The target is Protein HRI1 from leotiomyceta.

Target sequence: MASFQLHNASPNQPEIPTPLPKIFTLRTPPSCDAWRKPPSTNDFNAPFLVRTIALSSLRAARVTVTAQWKTKFDQGGLLLVLPPHKKTDDRNHRSQRRWVKTGIEFFEGKPNISTVASDRWSDWSLAPLPEDSARKITIELSREVANHEKTSTLWVHFVDPVSGNKRPLREVAWVFEEENLNGDGECEIGVYSAKPIRDEDDGEKELDVSFEDLIIEEW

Starting minibinder sequence: MIDEEIERVFAEIMRELEGMDPDDPEYKKIAARAEEATYEWKRGLRPGREALAELRRLLRRARAR

A model of the two together, with the target as the first chain:
């Protein structure tokens, strides 16, 4: 059984207990992100806490995320990572991991629901939080089931934490395609945080992103 | 190649900042604004010419101390 592993951790990150507590925090140094854009941007230095499972077993992942959102591009949420495409020419070609991140991102003076799907390059979408004063959301990644069959599609939903009602935010159609599922196709699933630019008043200040009730469901 | 020029000017700014006191308000302003311009460009929110112009202005500020 795979345990959670922390990557790109701040030197100042307090130890996260095993098993994960109900609430835990990623401490996020400045100058980090997960973002890929032509011609050459490929940032993947943000902290993330994930476990490895078979991609075919992933049913859903859900978490409640919050922070003291203040600085443009500060982020926290769910992260799903897939390995590079198997048809890689290692001699002359650099394959890159693929990923989907979704959660809160501070943008234009307020927190937003942010989703980025990065196959070859990043594809970014934003939606407002349900309430103007909100700074906490529950977000879910899940594999689509249509006509009683699992499809290739990953859905991103906002989840009302009281009612459990879900609002669809975005589909990502390629996550569970057969190429990715074949053999022992694995993924990493968990949480991430990012702080792409430093605070002007304190350039070394780190962002604490809190996560509550991280759940990873398998079929 | 504007992306290479942006990266080059950003690196020059950071080298100039190594000679400044990190607690100096001017250091803090230059560092934060250089990062903001660069990341807005990386996100496609700021045209490369505008980002480069801002970075060049910030480099001049860093050199002027």
């Amino acid at each position: 059984m795979a345990s959670f592993q922390l990557h790109n951790a701040s030197p100042n990150q307090p130890e996260i207990p095993t098993p994960l507590p109900k609430i835990f925090t990623l401490r996020t140094p400045p100058s980090c992100d997960a973002w890929r854009k032509p011609p050459s941007t490929n940032d993947f230095n943000a902290p993330f806490l994930v476990r490895t499972i078979a991609l075919s077993s992933l049913r859903a992942a859900r978490v409640t995320v919050t922070a003291q959102w203040k600085t443009k591009f500060d982020q926290g949420g769910l992260l799903l990572v897939l390995p590079p495409h198997k048809k890689t020419d290692d001699r002359n070609h650099r394959s890159q991991r693929r990923w989907v991140k979704t959660g809160i991102e501070f943008f234009e003076g307020k927190p937003n629901i942010s989703t980025v799907a990065s196959d070859r390059w990043s594809d970014w979408s934003l939606a407002p939080l349900p309430e103007d004063s909100a700074r906490k959301i529950t977000i879910e990644l899940s594999r689509e089931v249509a006509n009683h069959e699992k499809t290739s599609t990953l859905w991103v939903h906002f989840v009302d934490p009281v009612s459990g009602n879900k609002r669809p935010l975005r589909e990502v159609a390629w996550v569970f395609e057969e190429e990715n599922l074949n053999g022992d196709g694995e993924c990493e699933i968990g949480v991430y945080s990012a702080k792409p630019i430093r605070d002007e008043d304190d350039g070394e200040k780190e962002l604490d992103v809190s996560f509550e009730d991280l759940i990873i469901e398998e079929w | 190649m504007i992306d290479e020029e942006i990266e080059r000017v950003f690196a020059e700014i950071m080298r100039e900042l190594e000679g400044m006191d990190p607690d100096d308000p001017e250091y803090k302003k230059i560092a934060a604004r250089a990062e903001e311009a660069t990341y807005e460009w990386k996100r496609g929110l700021r045209p490369g010419r505008e980002a480069l112009a801002e970075l060049r202005r910030l480099l001049r500020r860093a050199r002027a101390r």

All structures and binding effects here are computed, and only experiments could confirm them.

What does Leu45Ile, in the loop after the binder's second helix, do to binding?

Prediction: The variant ranks about level with the starting design, which remains the running best. Leucine rests against the target's Phe73, Phe107 and Trp124, while isoleucine reaches only the phenylalanines. Contact with Trp124 from this position appears dispensable.

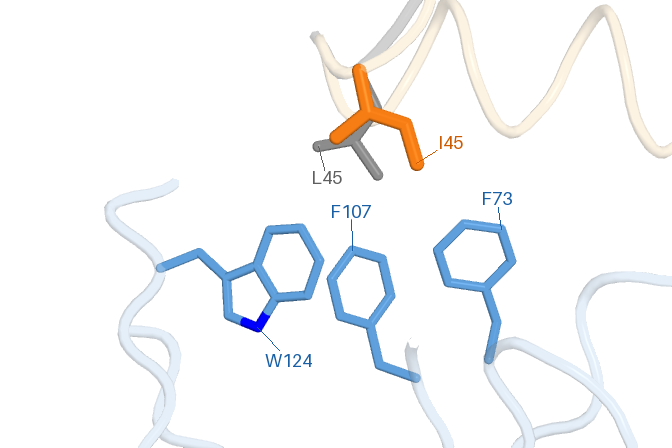
Leu45Ile is shown with the old side chain in gray, the new one in orange, and target residues Phe73, Phe107 and Trp124 in blue. Throughout, dashed lines are the polar contacts of just the one model drawn; the description keeps to bonds found in a majority of the models.

How does an aromatic ring fare in the same place, with Leu45Phe?

Prediction: It comes out behind, so leucine stays. Phenylalanine touches the same target aromatics, but elsewhere binder Glu35 loses its packing against target Ile197. The larger ring may nudge the binder out of its fit.

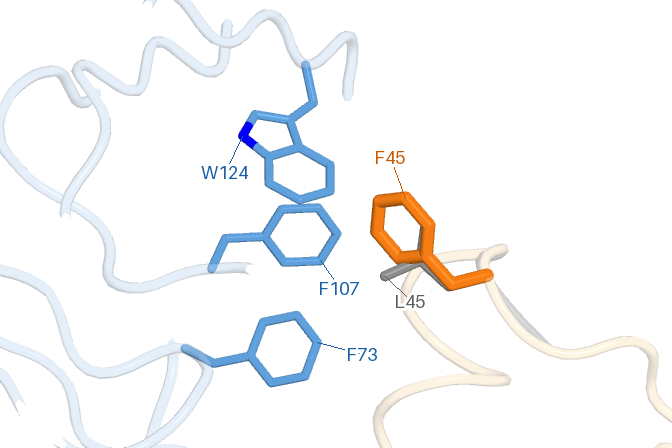
Leu45Phe is shown with target Phe73, Phe107 and Trp124.

Does Lys28Arg, early in the second helix, make a difference?

Prediction: Expected binding is essentially unchanged, and the substitution is not kept. Both positively charged side chains hydrogen-bond to the backbone of target Asp201, so arginine seems simply to repeat what lysine does.

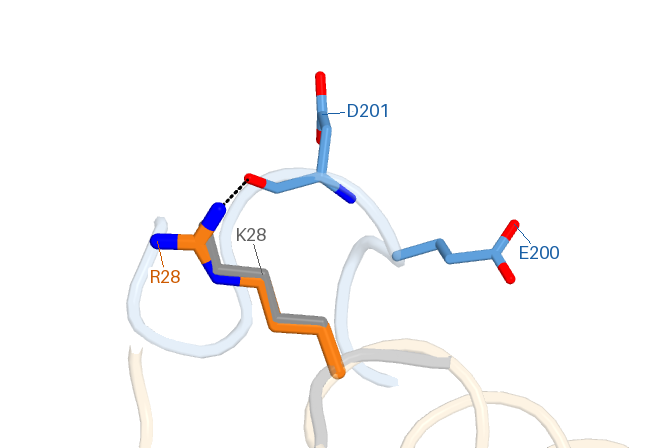
Lys28Arg is shown beside target Glu200 and Asp201.

What happens at the other end of that helix with Arg43Thr?

Prediction: This variant ranks far worse and is dropped. Arginine forms salt bridges with target Asp33 and Glu105 and lies against Trp35, Phe73 and Trp124, despite the like charge of target Lys101 nearby. With threonine, the binder cannot be placed reliably on the target, leaving no new contacts to interpret.

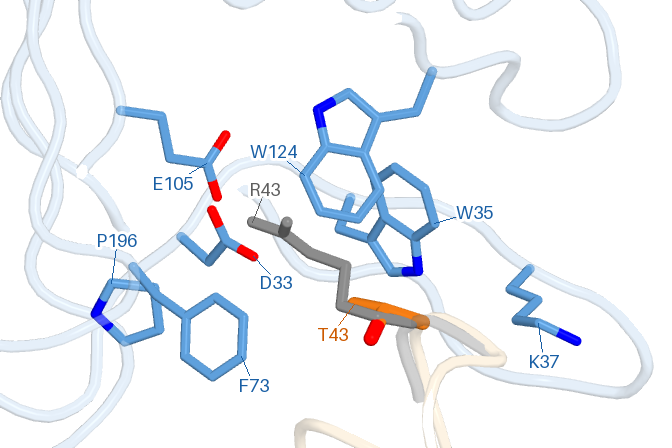
Arg43Thr is shown among target residues including Asp33, Trp35, Glu105 and Trp124.

And what of threonine one position earlier, Lys42Thr?

Prediction: Predicted binding is weaker, and lysine stays. Lysine makes a salt bridge with target Asp43, touches Thr41 and hydrogen-bonds through its backbone to Trp35. Threonine trades these for a backbone hydrogen bond to target Lys37, while binder Glu7 gains contact with target Pro39. The new contacts apparently do not make up for the old.

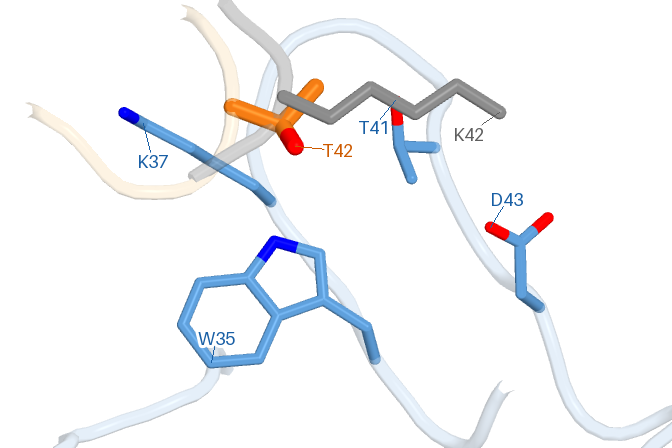
Lys42Thr is shown with target Trp35, Lys37, Thr41 and Asp43.

Back at binder position 43, what does Arg43Val do?

Prediction: It ranks about the same as the running best, which keeps arginine. Valine gives up the salt bridges but still sits against target Trp35 and Trp124. Nonpolar packing, together with relief from repulsion by target Lys101, may offset that loss. Lost charge alone therefore cannot explain the threonine result; perhaps threonine's hydroxyl suits these rings less than valine's methyl does.

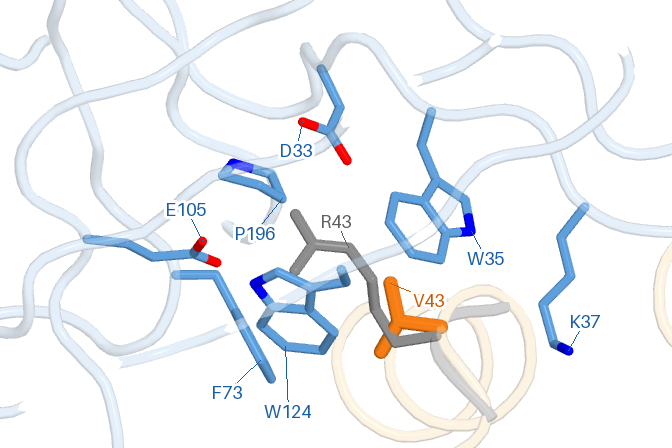
Arg43Val is shown among target residues including Asp33, Trp35, Glu105 and Trp124.

What comes of adding a hydroxyl partway along the second helix, with Ala32Ser?

Prediction: The variant comes out ahead and becomes the running best. Serine retains alanine's contact with target Glu200 and adds a hydrogen bond to the backbone of Arg198, in the same target loop. Binder Tyr39 also gains a hydrogen bond to the backbone of target Ser31, although binder Ala31 loses contact with Arg198. Satisfying backbone polar groups in these loops plausibly accounts for the gain.

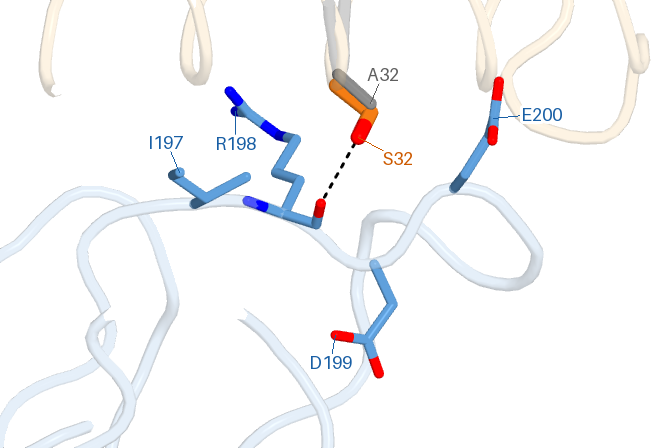
Ala32Ser is shown beside target Ile197, Arg198, Asp199 and Glu200.

With Ser32 carried forward, how does the loop substitution Arg46Met fare?

Prediction: The variant is expected to be a far weaker binder and is set aside. Neither side chain has a lasting contact with the target. Yet binder Ser32 loses its hydrogen bond to target Arg198, binder Arg33 its salt bridge with target Glu200, and binder Glu35 its packing against target Ile197. Arg46 may support the binder's shape or charge balance, though the contacts do not reveal how.

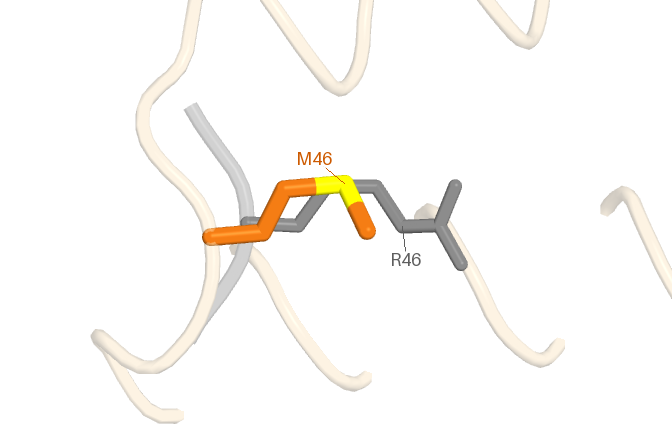
Arg46Met is shown with no target residue close enough to draw.

What if the second helix exchanges an acid for a hydrophobic residue, with Glu40Leu?

Prediction: The predicted effect is strongly negative, so glutamate stays. Leucine still touches target Phe73 but cannot form glutamate's salt bridge with target Lys72. Binder Glu36 takes over that lysine, while binder Tyr39 shifts from target Ser31 to Asp33, which loses its salt bridge with binder Arg43. The original charge pair may keep this whole polar network aligned.

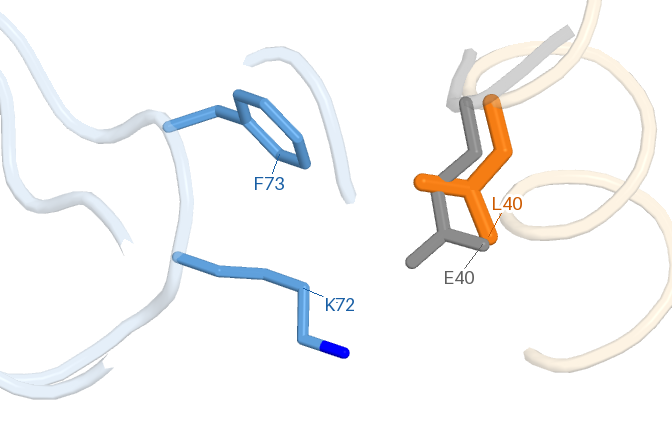
Glu40Leu is shown with target Lys72 and Phe73.

Over in the first helix, what is the effect of Asp3Thr?

Prediction: It ranks worse and is not adopted. Both residues lie against target Pro39, so the local contact explains little. Farther away, binder Ala31 regains target Arg198, but binder Tyr39 loses its hydrogen bond to target Ser31, which may contribute.

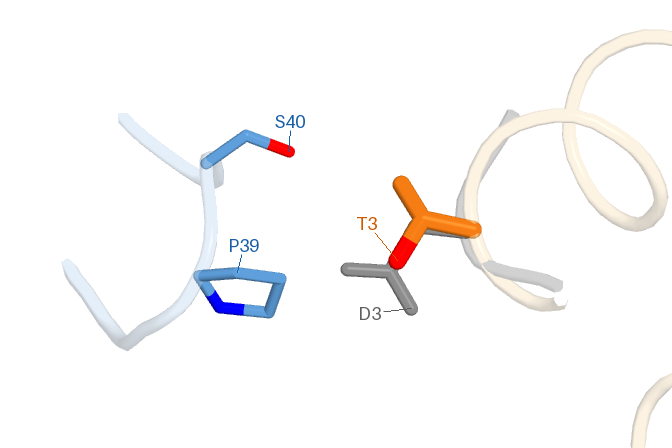
Asp3Thr is shown beside target Pro39 and Ser40.

How does the second helix respond to a proline, with Lys28Pro?

Prediction: Predicted binding is stronger, making this the running best. Lysine by now only grazes the target loop around Glu200 and Gly203, and proline does likewise. Binder Ser32 gains packing against target Arg198, while binder Tyr39 loses its bond to target Ser31, so that bond is evidently not essential. Proline restricts the backbone and often fits near the start of a helix, where it may steady the segment facing the target.

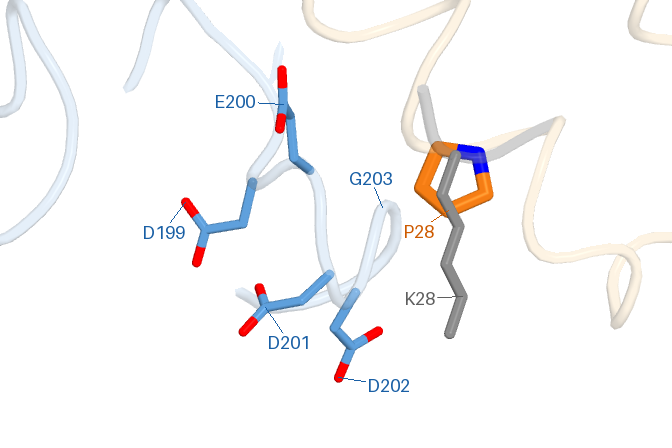
Lys28Pro is shown along the target loop from Asp199 to Gly203.

With Pro28 and Ser32 in place, what does the neighbouring Lys29His do?

Prediction: The ranking hardly moves, and lysine is retained. Histidine presses against target Glu200 and hydrogen-bonds to it, where lysine only brushes it. However, binder Ser32 loses its packing against target Arg198, and the changes may cancel.

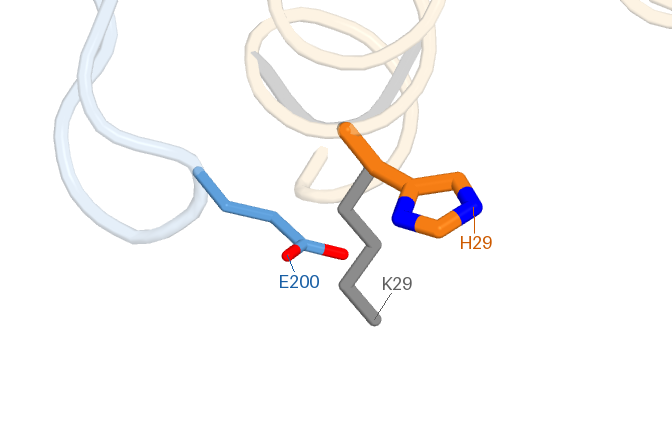
Lys29His is shown beside target Glu200.

What happens when the proline gives way to isoleucine, with Pro28Ile?

Prediction: The variant comes out about even, so proline stays. Isoleucine makes fuller contact with target Glu200 and Gly203, and binder Tyr39 and Lys42 gain contacts too. In exchange, binder Ser32 loses its hold on target Glu200 and the Arg198 backbone, and binder Leu45 leaves target Trp124. Added packing may achieve as much here as proline's rigidity.

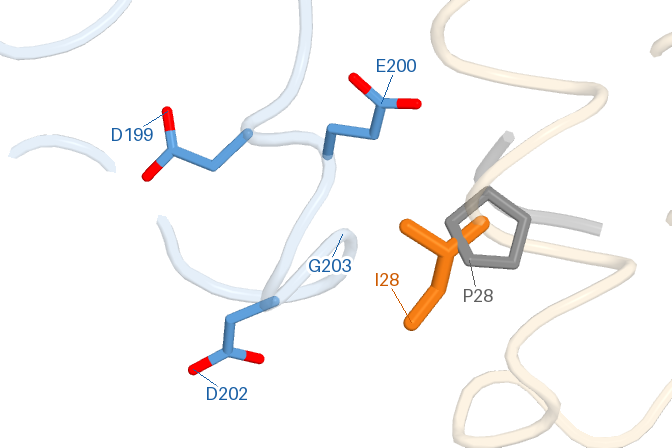
Pro28Ile is shown with target Asp199, Glu200, Asp202 and Gly203.

Does Arg65Val, at the binder's C-terminus, matter?

Prediction: The predicted effect is neutral, and the running best stands. Neither residue engages the target consistently, and binder Ser32 loses packing against target Arg198 at no evident cost.

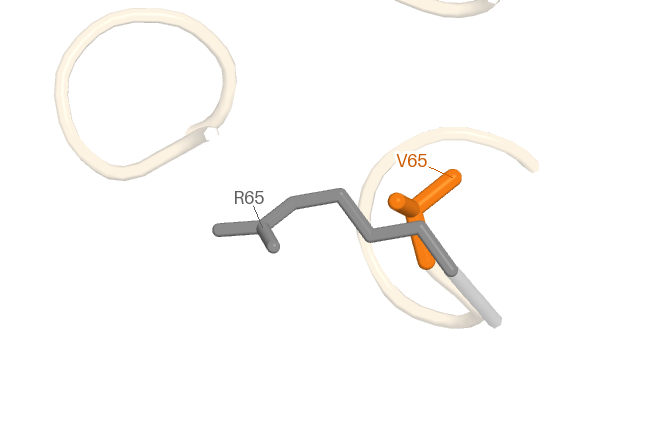
Arg65Val is shown without target residues, as none lies nearby.

What about Gly19Ser, at the end of the first helix?

Prediction: Modelled binding stays much the same, so glycine remains. Neither residue has a stable target contact, and the interface is undisturbed.

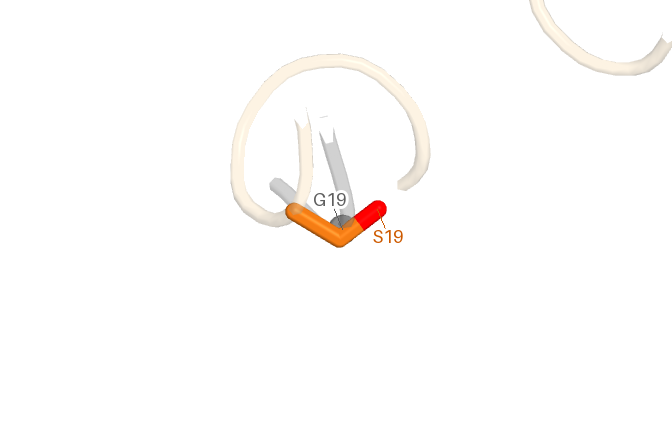
Gly19Ser is shown with no target residue in range.

And how does Met20Val, in the loop following that helix, turn out?

Prediction: This variant is expected to be a stronger binder and becomes the running best. Like methionine, valine makes no sustained contact with the target. Elsewhere, binder Tyr27 gains a hydrogen bond to target Arg198, and binder Tyr39 settles against target Ser31 and bonds to its backbone, while binder Leu45 loses target Trp124. The smaller, branched residue may act indirectly by changing how the second helix sits.

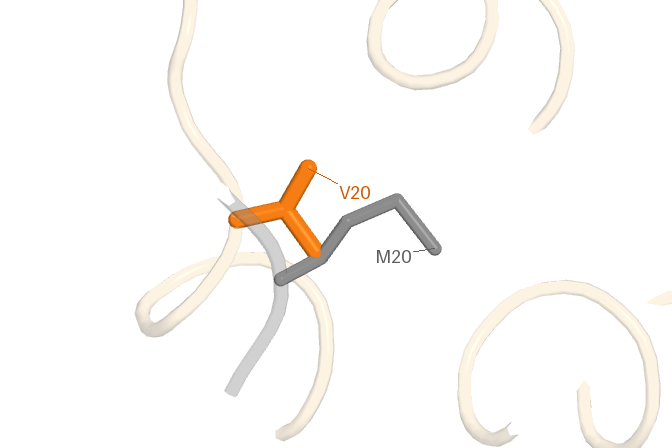
Met20Val is shown with no target residue near enough to include.

The overall best design carries Met20Val + Lys28Pro + Ala32Ser. It ranks far better than the start, and its interface is predicted with confidence.

Final sequence: MIDEEIERVFAEIMRELEGVDPDDPEYPKIASRAEEATYEWKRGLRPGREALAELRRLLRRARAR

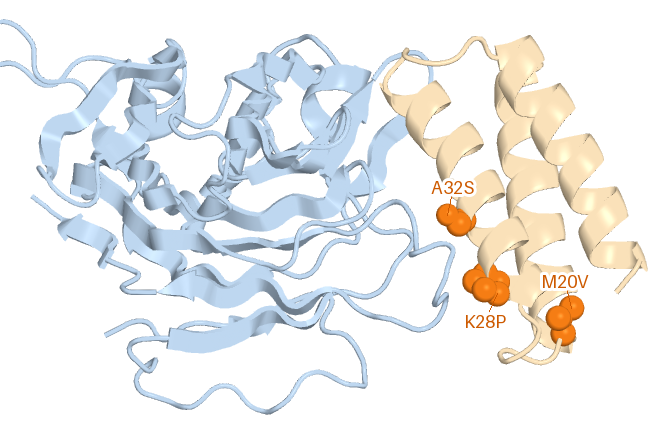
The final complex is shown with the target in pale blue, the binder in pale orange, and the substituted side chains as orange spheres.

Against this target, the predictions favor an interface carried by the binder's second helix. Its charges complement the target's: binder Arg33 pairs with Glu200, Glu35 with Arg198, Glu40 with Lys72, and Lys42 with Asp43, and the variants support keeping Glu40 and Lys42 in particular. Hydroxyl-bearing binder residues, the small Ser32 along with Tyr27 and Tyr39, supply hydrogen bonds to the target's loops. The target's aromatic patch suits leucine or isoleucine at binder position 45, and arginine or valine at 43. Proline or isoleucine serves at 28, and valine at 20 seems to help from outside the interface.

The predictions argue against threonine at binder positions 3, 42 and 43, leucine at 40, phenylalanine at 45, and methionine in place of Arg46, even though that arginine has no lasting contact with the target.